Client: My target is the gliding motility regulatory protein from Variovorax: MTNEPPSSAQQQRKLRVLLVEDDADTLATTLGLLEAMGHWATGVRSAEAAIARFFEGAFDIVMVDIGLPALSGRDFAERLLRDHRVPIVFVTGQAEPAEAMPGTEWLRKPYAVEQLAEVLERSTAQ

My starting minibinder is: MTERERERERERMKDRLLVVHLAAIREFLATGGNADSVAALSEANQTLMAHVMMVHPIRKALQ

This is the structural model for those sequences.
């Protein structure tokens, strides 16, 4: 009998994720998902809080909802990448723009677990 | 149905979806992420996200 191996979501290397999401329930469930996948995840509800929390080397990847109120996820990413080098995943409910910001990836909502695992692996590959 | 009643129904639905999401997380962990548990967690996650996107149209319009 051949046992099905665990999905790639469980086999992925452990990442330190900064998650930026203004909806408290979505933030909580996404943190739970990332932790179930084996990652360390820190959640904040605004771009301003993310900027205050971020320092070089603290995180392997940033996930940010592009539609944040006030300071948008795009504006946040531009400010962050001016001074730092970190992979960024934009989470969006709309189609991806034709021209992507260098060093960033897009994850369209609603997404499957495998899509999240793939984007995290792709974004943090050497 | 009043707007206040409609908002309460949206919150009750979100609460139910959160319970389903938690159960799917537990199954995912219990099975080590087998295909069925991954599919269930994906559906729970996608359903919750779609619900949140539907009840927050201002955010959706700005994305």
């Amino acid at each position: 009998m051949t046992n099905e191996p665990p999905s790639s979501a469980q086999q992925q290397r452990k990442l330190r994720v900064l998650l930026v999401e203004d909806d408290a329930d979505t933030l909580a469930t996404t943190l739970g998902l990332l932790e179930a996948m084996g990652h360390w995840a820190t959640g904040v509800r605004s771009a301003e809080a993310a900027i205050a929390r971020f320092f070089e080397g603290a995180f392997d990847i940033v996930m940010v909802d592009i539609g944040l109120p006030a300071l948008s996820g795009r504006d946040f990413a531009e400010r962050l990448l001016r001074d730092h080098r970190v992979p960024i995943v934009f989470v969006t409910g709309q189609a991806e723009p034709a021209e992507a910001m260098p060093g960033t990836e897009w994850l369209r909502k609603p997404y499957a677990v495998e899509q999240l695992a793939e984007v995290l692996e792709r974004s943090t590959a050497q | 149905m009043t707007e206040r009643e409609r908002e309460r129904e949206r919150e009750r639905m979100k609460d139910r979806l959160l319970v389903v999401h938690l159960a799917a997380i537990r199954e995912f962990l219990a099975t080590g992420g087998n295909a069925d548990s991954v599919a269930a967690l994906s559906e729970a996650n996608q359903t919750l996200m779609a619900h949140v996107m539907m009840v927050h149209p201002i955010r959706k319009a700005l994305q």

How does it sit?

Consultant: Every structure and outcome here is computed from modelled complexes, not measured. Two binder helices lie against the target. On the first, K14 forms a salt bridge with target D25, H21 rests on target T29, and I25, F28 and L29 gather around target A36. On the second, L41 meets target L33 and V113, while S42, N45, Q46 and M49 follow the target stretch from K109 to E114.

Client: Taking that as the baseline, rate H21->F/L29->R.

Consultant: Most likely very beneficial, and it becomes the baseline. F21 keeps the contact with target T29, perhaps suiting its methyl group better than histidine does. R29 only grazes target E35 and A36, where leucine leaned on A36, but brings positive charge near an acid. Neither swap can be credited alone.

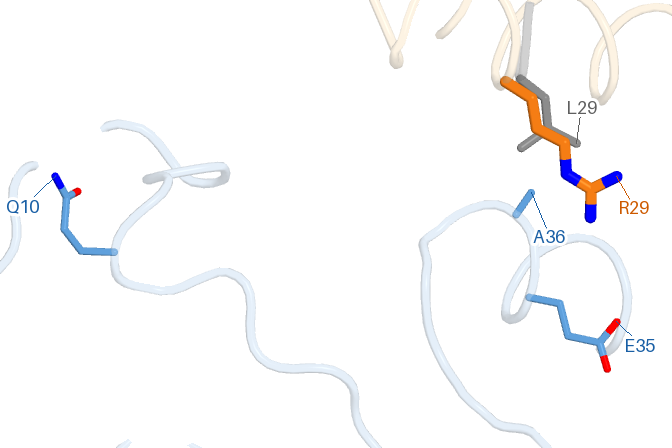
L29->R beside target Q10, E35 and A36, with the old side chain gray, the new one orange and target residues blue. The close-ups each come from a single predicted structure, whose polar contacts are dashed; the text follows the consensus of the predictions, so the two can differ.

Client: Does the R29->Q variant gain or lose affinity?

Consultant: Neither; predicted affinity is conserved, and R29 stays. Glutamine settles against target A36, suggesting that this position can do without a positive charge.

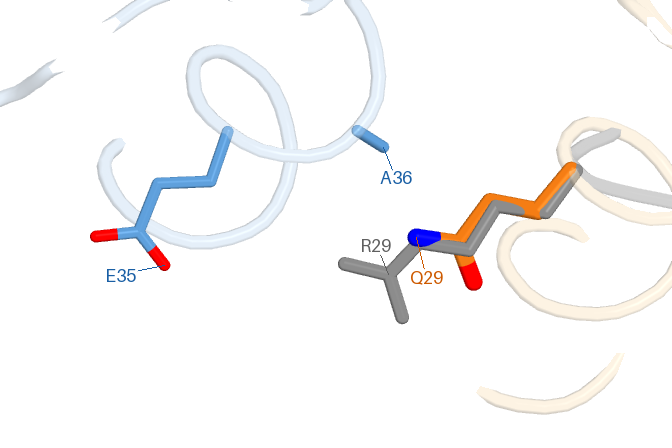
R29->Q beside target E35 and A36.

Client: What does N45->M/M53->Q do to binding?

Consultant: It greatly weakens predicted binding. On the second helix, M45 trades a hydrogen bond to the backbone of target Y111 for packing against target T29, T30 and L33. Q53 loosens methionine's hold on target G93 and K109. Either loss could outweigh the new packing.

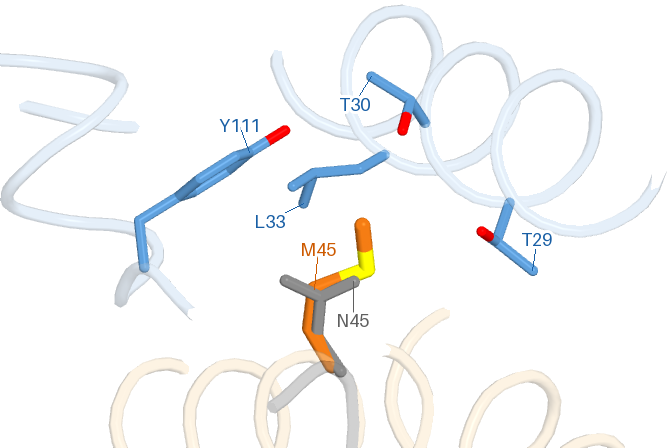
N45->M among target T29, T30, L33 and Y111.

Client: How would you rate H56->K?

Consultant: Neutral, most likely, so H56 stays. This second-helix histidine has no consistent partner in the baseline, while lysine forms a salt bridge with target D23. An exposed charge pair may gain little over contact with water.

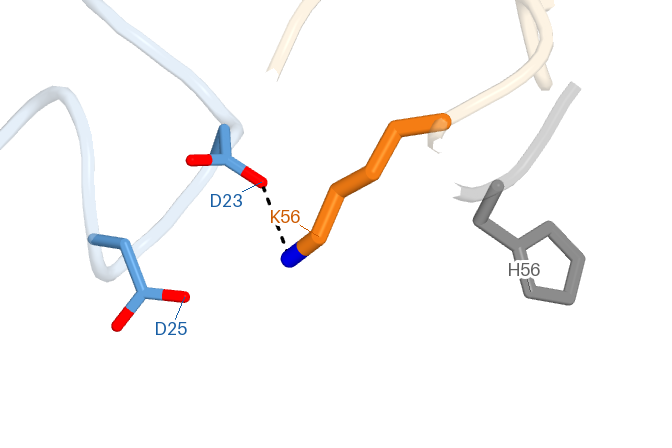
H56->K near target D23 and D25.

Client: Does K14->N gain or lose affinity against the baseline?

Consultant: It loses predicted affinity. Lysine lies along target D25 and pairs with its charge, whereas the shorter, neutral asparagine scarcely reaches it. That first-helix contact appears worth keeping.

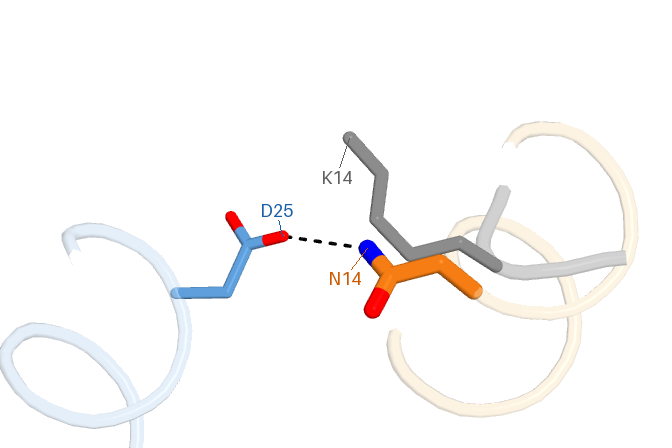
K14->N beside target D25.

Client: What happens to binding with L41->I/S42->Y?

Consultant: It is predicted to weaken sharply. S42 hydrogen-bonds to target E114 and the backbone of target V113. Tyrosine gives up both bonds and lies against target L33, M37 and V113, while I41 exchanges target V113 for A36. The binder shifts, possibly to accommodate the ring, though either swap could be responsible.

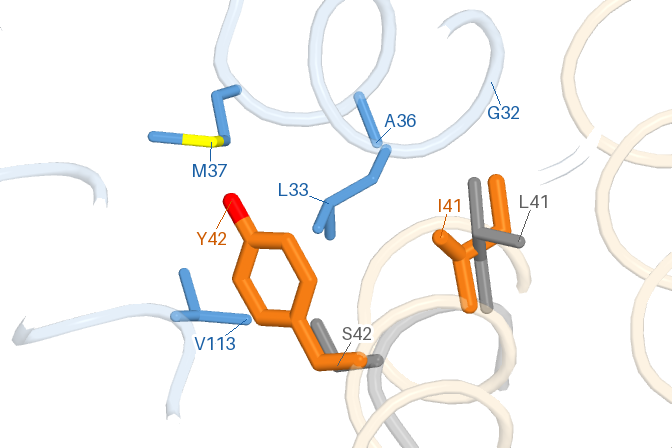
L41->I/S42->Y with target G32, L33, A36, M37 and V113, the old binder laid onto the new pose.

Client: Rate F28->S as a modification.

Consultant: Very harmful, most likely. The first-helix ring covers target A36 and M37, and serine makes no lasting contact. Binder V38 and S42 also lose packing around target A112 to E114, so the ring may help seat both helices.

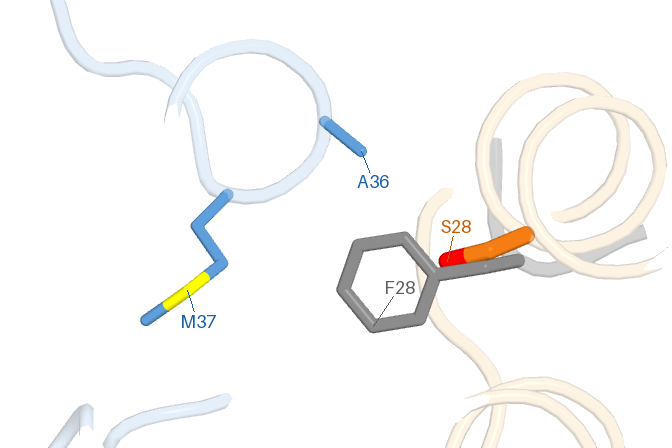
F28->S near target A36 and M37.

Client: Does affinity rise or fall with N45->D/M53->W?

Consultant: It is expected to fall steeply. The variant has no reliable placement, so contacts cannot explain it. Aspartate cannot donate a hydrogen bond to the backbone of target Y111 as asparagine can, and tryptophan might crowd target G93 and K109, but both ideas are conjecture.

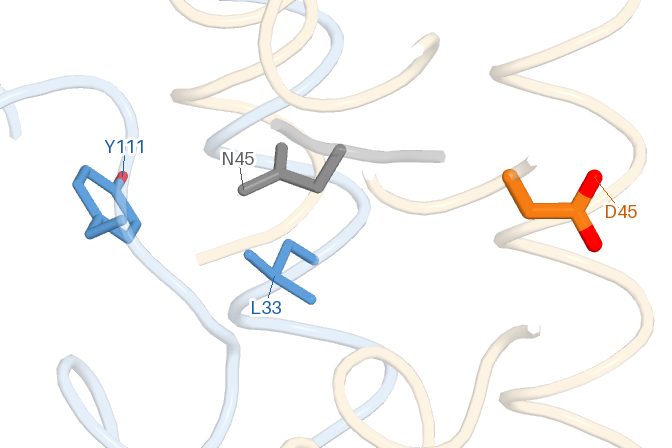
N45->D near target L33 and Y111, the variant laid onto the earlier pose.

Client: What does F28->L/R29->M do?

Consultant: It greatly weakens modelled binding and leaves the binder's position uncertain. Leucine may cover target A36 and M37 less well than a ring, and methionine removes a polar group near target E35. Their effects cannot be separated.

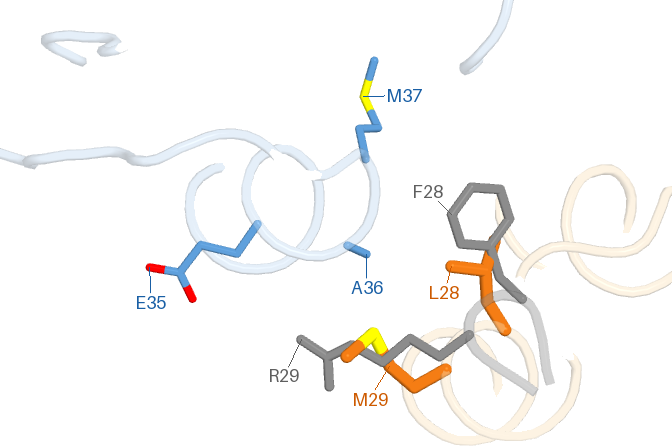
F28->L/R29->M with target E35, A36 and M37.

Client: What is your rating of F28->Y/V52->N?

Consultant: Beneficial, most likely, and both swaps join the baseline. Y28 preserves the aromatic contact with target A36 and M37. On the second helix, valine merely brushes target D23 and T26, whereas N52 hydrogen-bonds to T26. An amide plausibly suits that polar patch, although the gain belongs to the pair.

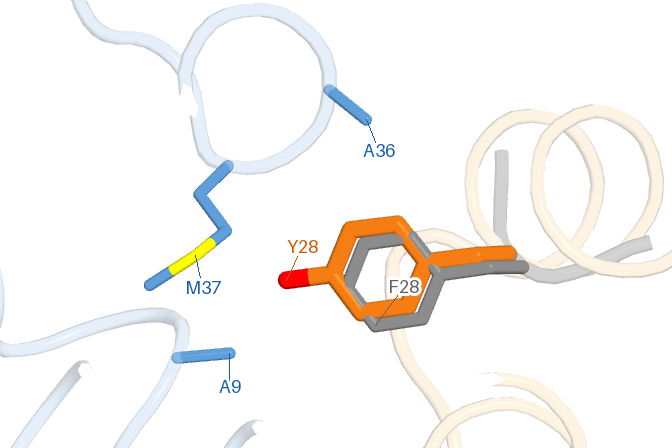
F28->Y with target A9, A36 and M37.

Client: Does going back with R29->L gain or lose affinity?

Consultant: It loses a great deal of predicted affinity. Both side chains rest on target A36, yet the binder shifts, and that contact does not say why. Since glutamine is tolerated in an earlier baseline, this edge may prefer a long polar residue.

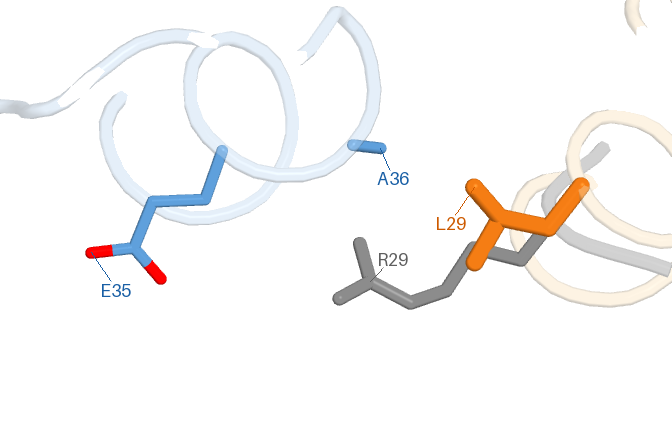
R29->L beside target E35 and A36.

Client: How does F21->V/Y28->E affect binding?

Consultant: Predicted binding is far weaker, with no dependable pose. The first helix loses two rings, one on target T29 and one on target A36 and M37. Valine may be too short, and glutamate poorly suited to a nonpolar patch.

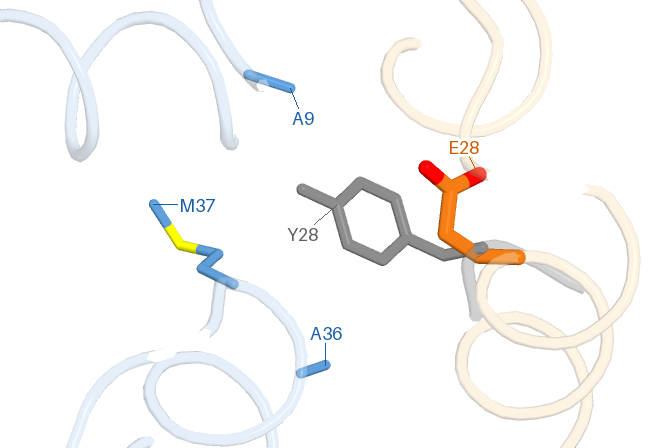
Y28->E near target A9, A36 and M37, the variant laid onto the earlier pose.

Client: Rate F21->T by itself.

Consultant: Most likely very harmful. Threonine still touches target T29, but binder I25 leaves target A36 and binder D15 comes near the like-charged target D25. The large ring may hold the first helix at a better angle.

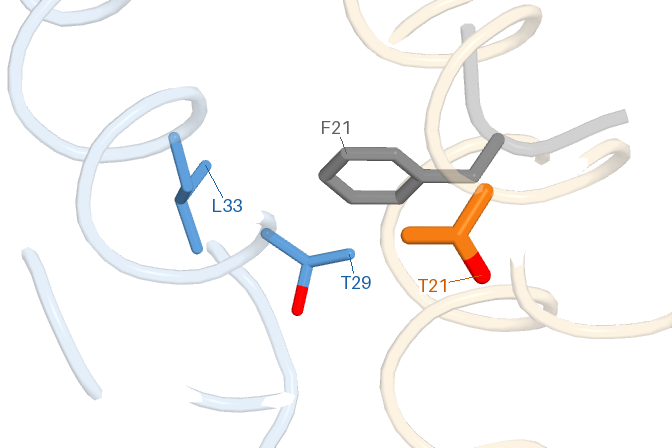
F21->T beside target T29 and L33.

Client: Is affinity gained or lost with G32->Y?

Consultant: It is lost, by prediction. Neither residue holds a target contact from this spot in the binder's connecting loop, though binder N52 loses its bond to target T26. Glycine may allow a turn that tyrosine strains.

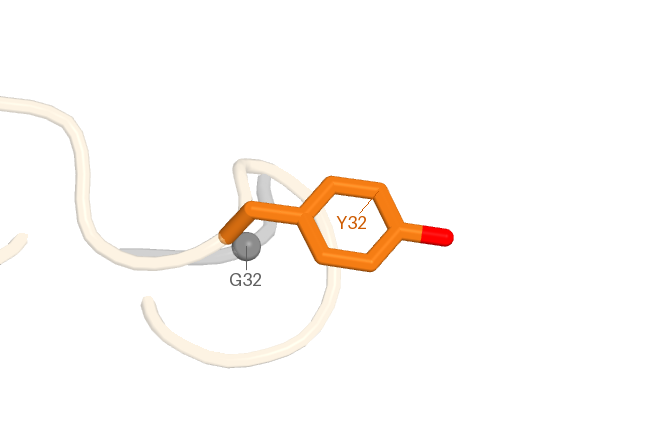
G32->Y, with no target residue close enough to be drawn.

Client: What does A35->M/M53->I do to binding?

Consultant: It is expected to weaken it greatly. M35, early in the second helix, only skims target E4. M53 lies against target K109 and P110, while isoleucine keeps just a faint touch on K109. Lost reach is a plausible cause, though position 53 is not isolated.

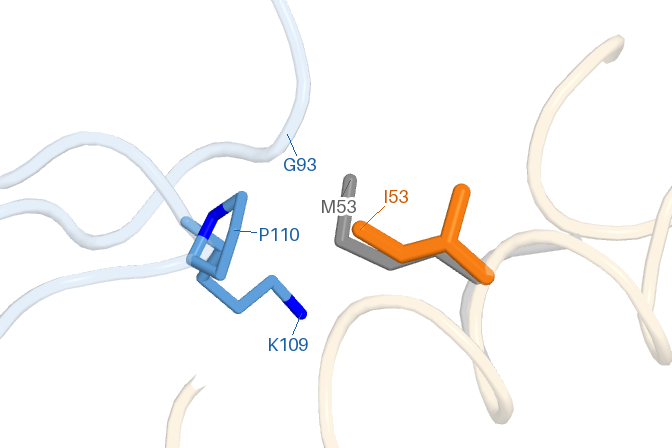
M53->I near target G93, K109 and P110.

Client: How do you rate N45->Y?

Consultant: Beneficial, most likely, and it enters the baseline. Asparagine offers a hydrogen bond to the backbone of target Y111. Tyrosine nestles among target T29, T30, L33 and Y111 and hydrogen-bonds to T30 and Y111, apparently satisfying both the nonpolar and polar parts of the pocket. Binder F21 also gains target L33, although binder N52 loses its bond to target T26.

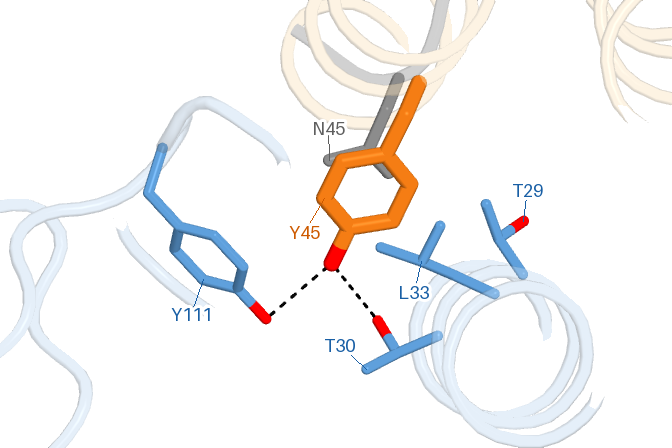
N45->Y among target T29, T30, L33 and Y111.

Client: Does the G32->N/Y45->H variant gain or lose affinity?

Consultant: It loses heavily in computed affinity, and the binder moves. The smaller H45 keeps a hydrogen bond to target T30 but not to Y111. In the loop, glycine skirts target P6, S7 and Q10, while N32 brushes only Q10. An underfilled pocket, an altered turn or both could explain it.

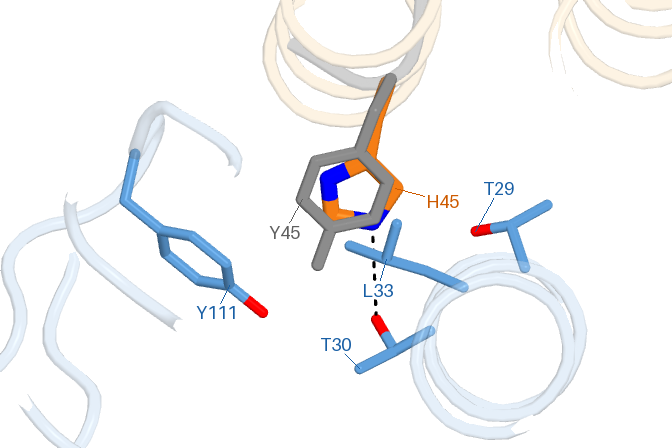
Y45->H among target T29, T30, L33 and Y111.

Client: What does Y45->W/L48->F do to binding?

Consultant: It weakens predicted binding severely. Tryptophan occupies the same pocket and reaches target V113, but lacks tyrosine's hydrogen bonds to target T30 and Y111. F48 sits on target T29 as leucine does, and binder Q46 loses its bond to the backbone of target P110. The added bulk may disturb the polar fit.

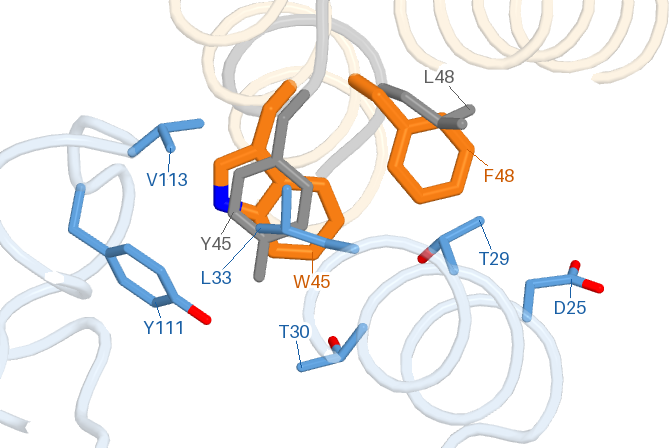
Y45->W/L48->F with target D25, T29, T30, L33, Y111 and V113.

Client: Which design comes out best overall?

Consultant: The one carrying H21->F/F28->Y/L29->R/N45->Y/V52->N. It is predicted to bind far better than the start, with a confidently modelled interface.

Its sequence is: MTERERERERERMKDRLLVVFLAAIREYRATGGNADSVAALSEAYQTLMAHNMMVHPIRKALQ

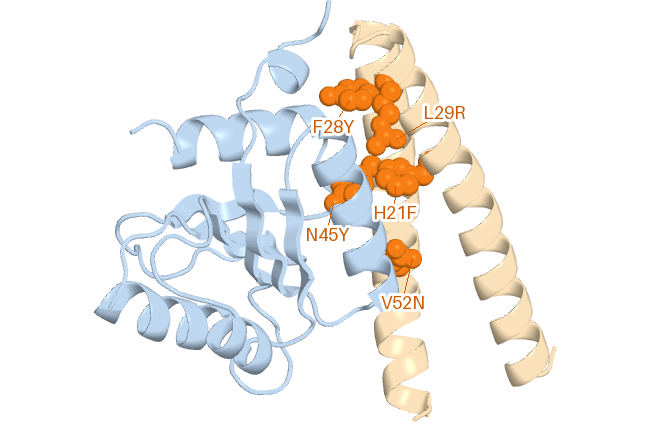
The whole final complex, with the target pale blue, the binder pale orange and side chains that differ from the start as orange spheres.

Client: So what does this target want from a binder?

Consultant: The predictions favor aromatic side chains at binder positions 21, 28 and 45. F21 covers target T29 and L33, and Y45 combines packing with hydrogen bonds to target T30 and Y111. Position 28 takes phenylalanine or tyrosine, which in the final complex lies against target Q10 and hydrogen-bonds to it.

Around that core, they favor lysine at 14 for target D25, a long polar residue at 29 and glycine at 32 in the loop. With less certainty, since the evidence comes from paired swaps, they favor leucines at 41 and 48, a small hydrogen-bonding residue at 42, asparagine at 52 and methionine at 53 against target K109 and P110.

They disfavor small replacements for the rings, leucine at 29 and bulk in the loop. Extra contact alone is a poor guide: the variants that trade hydrogen bonds at binder 42 or 45 for packing alone are all predicted to bind far worse, though each carries a second swap.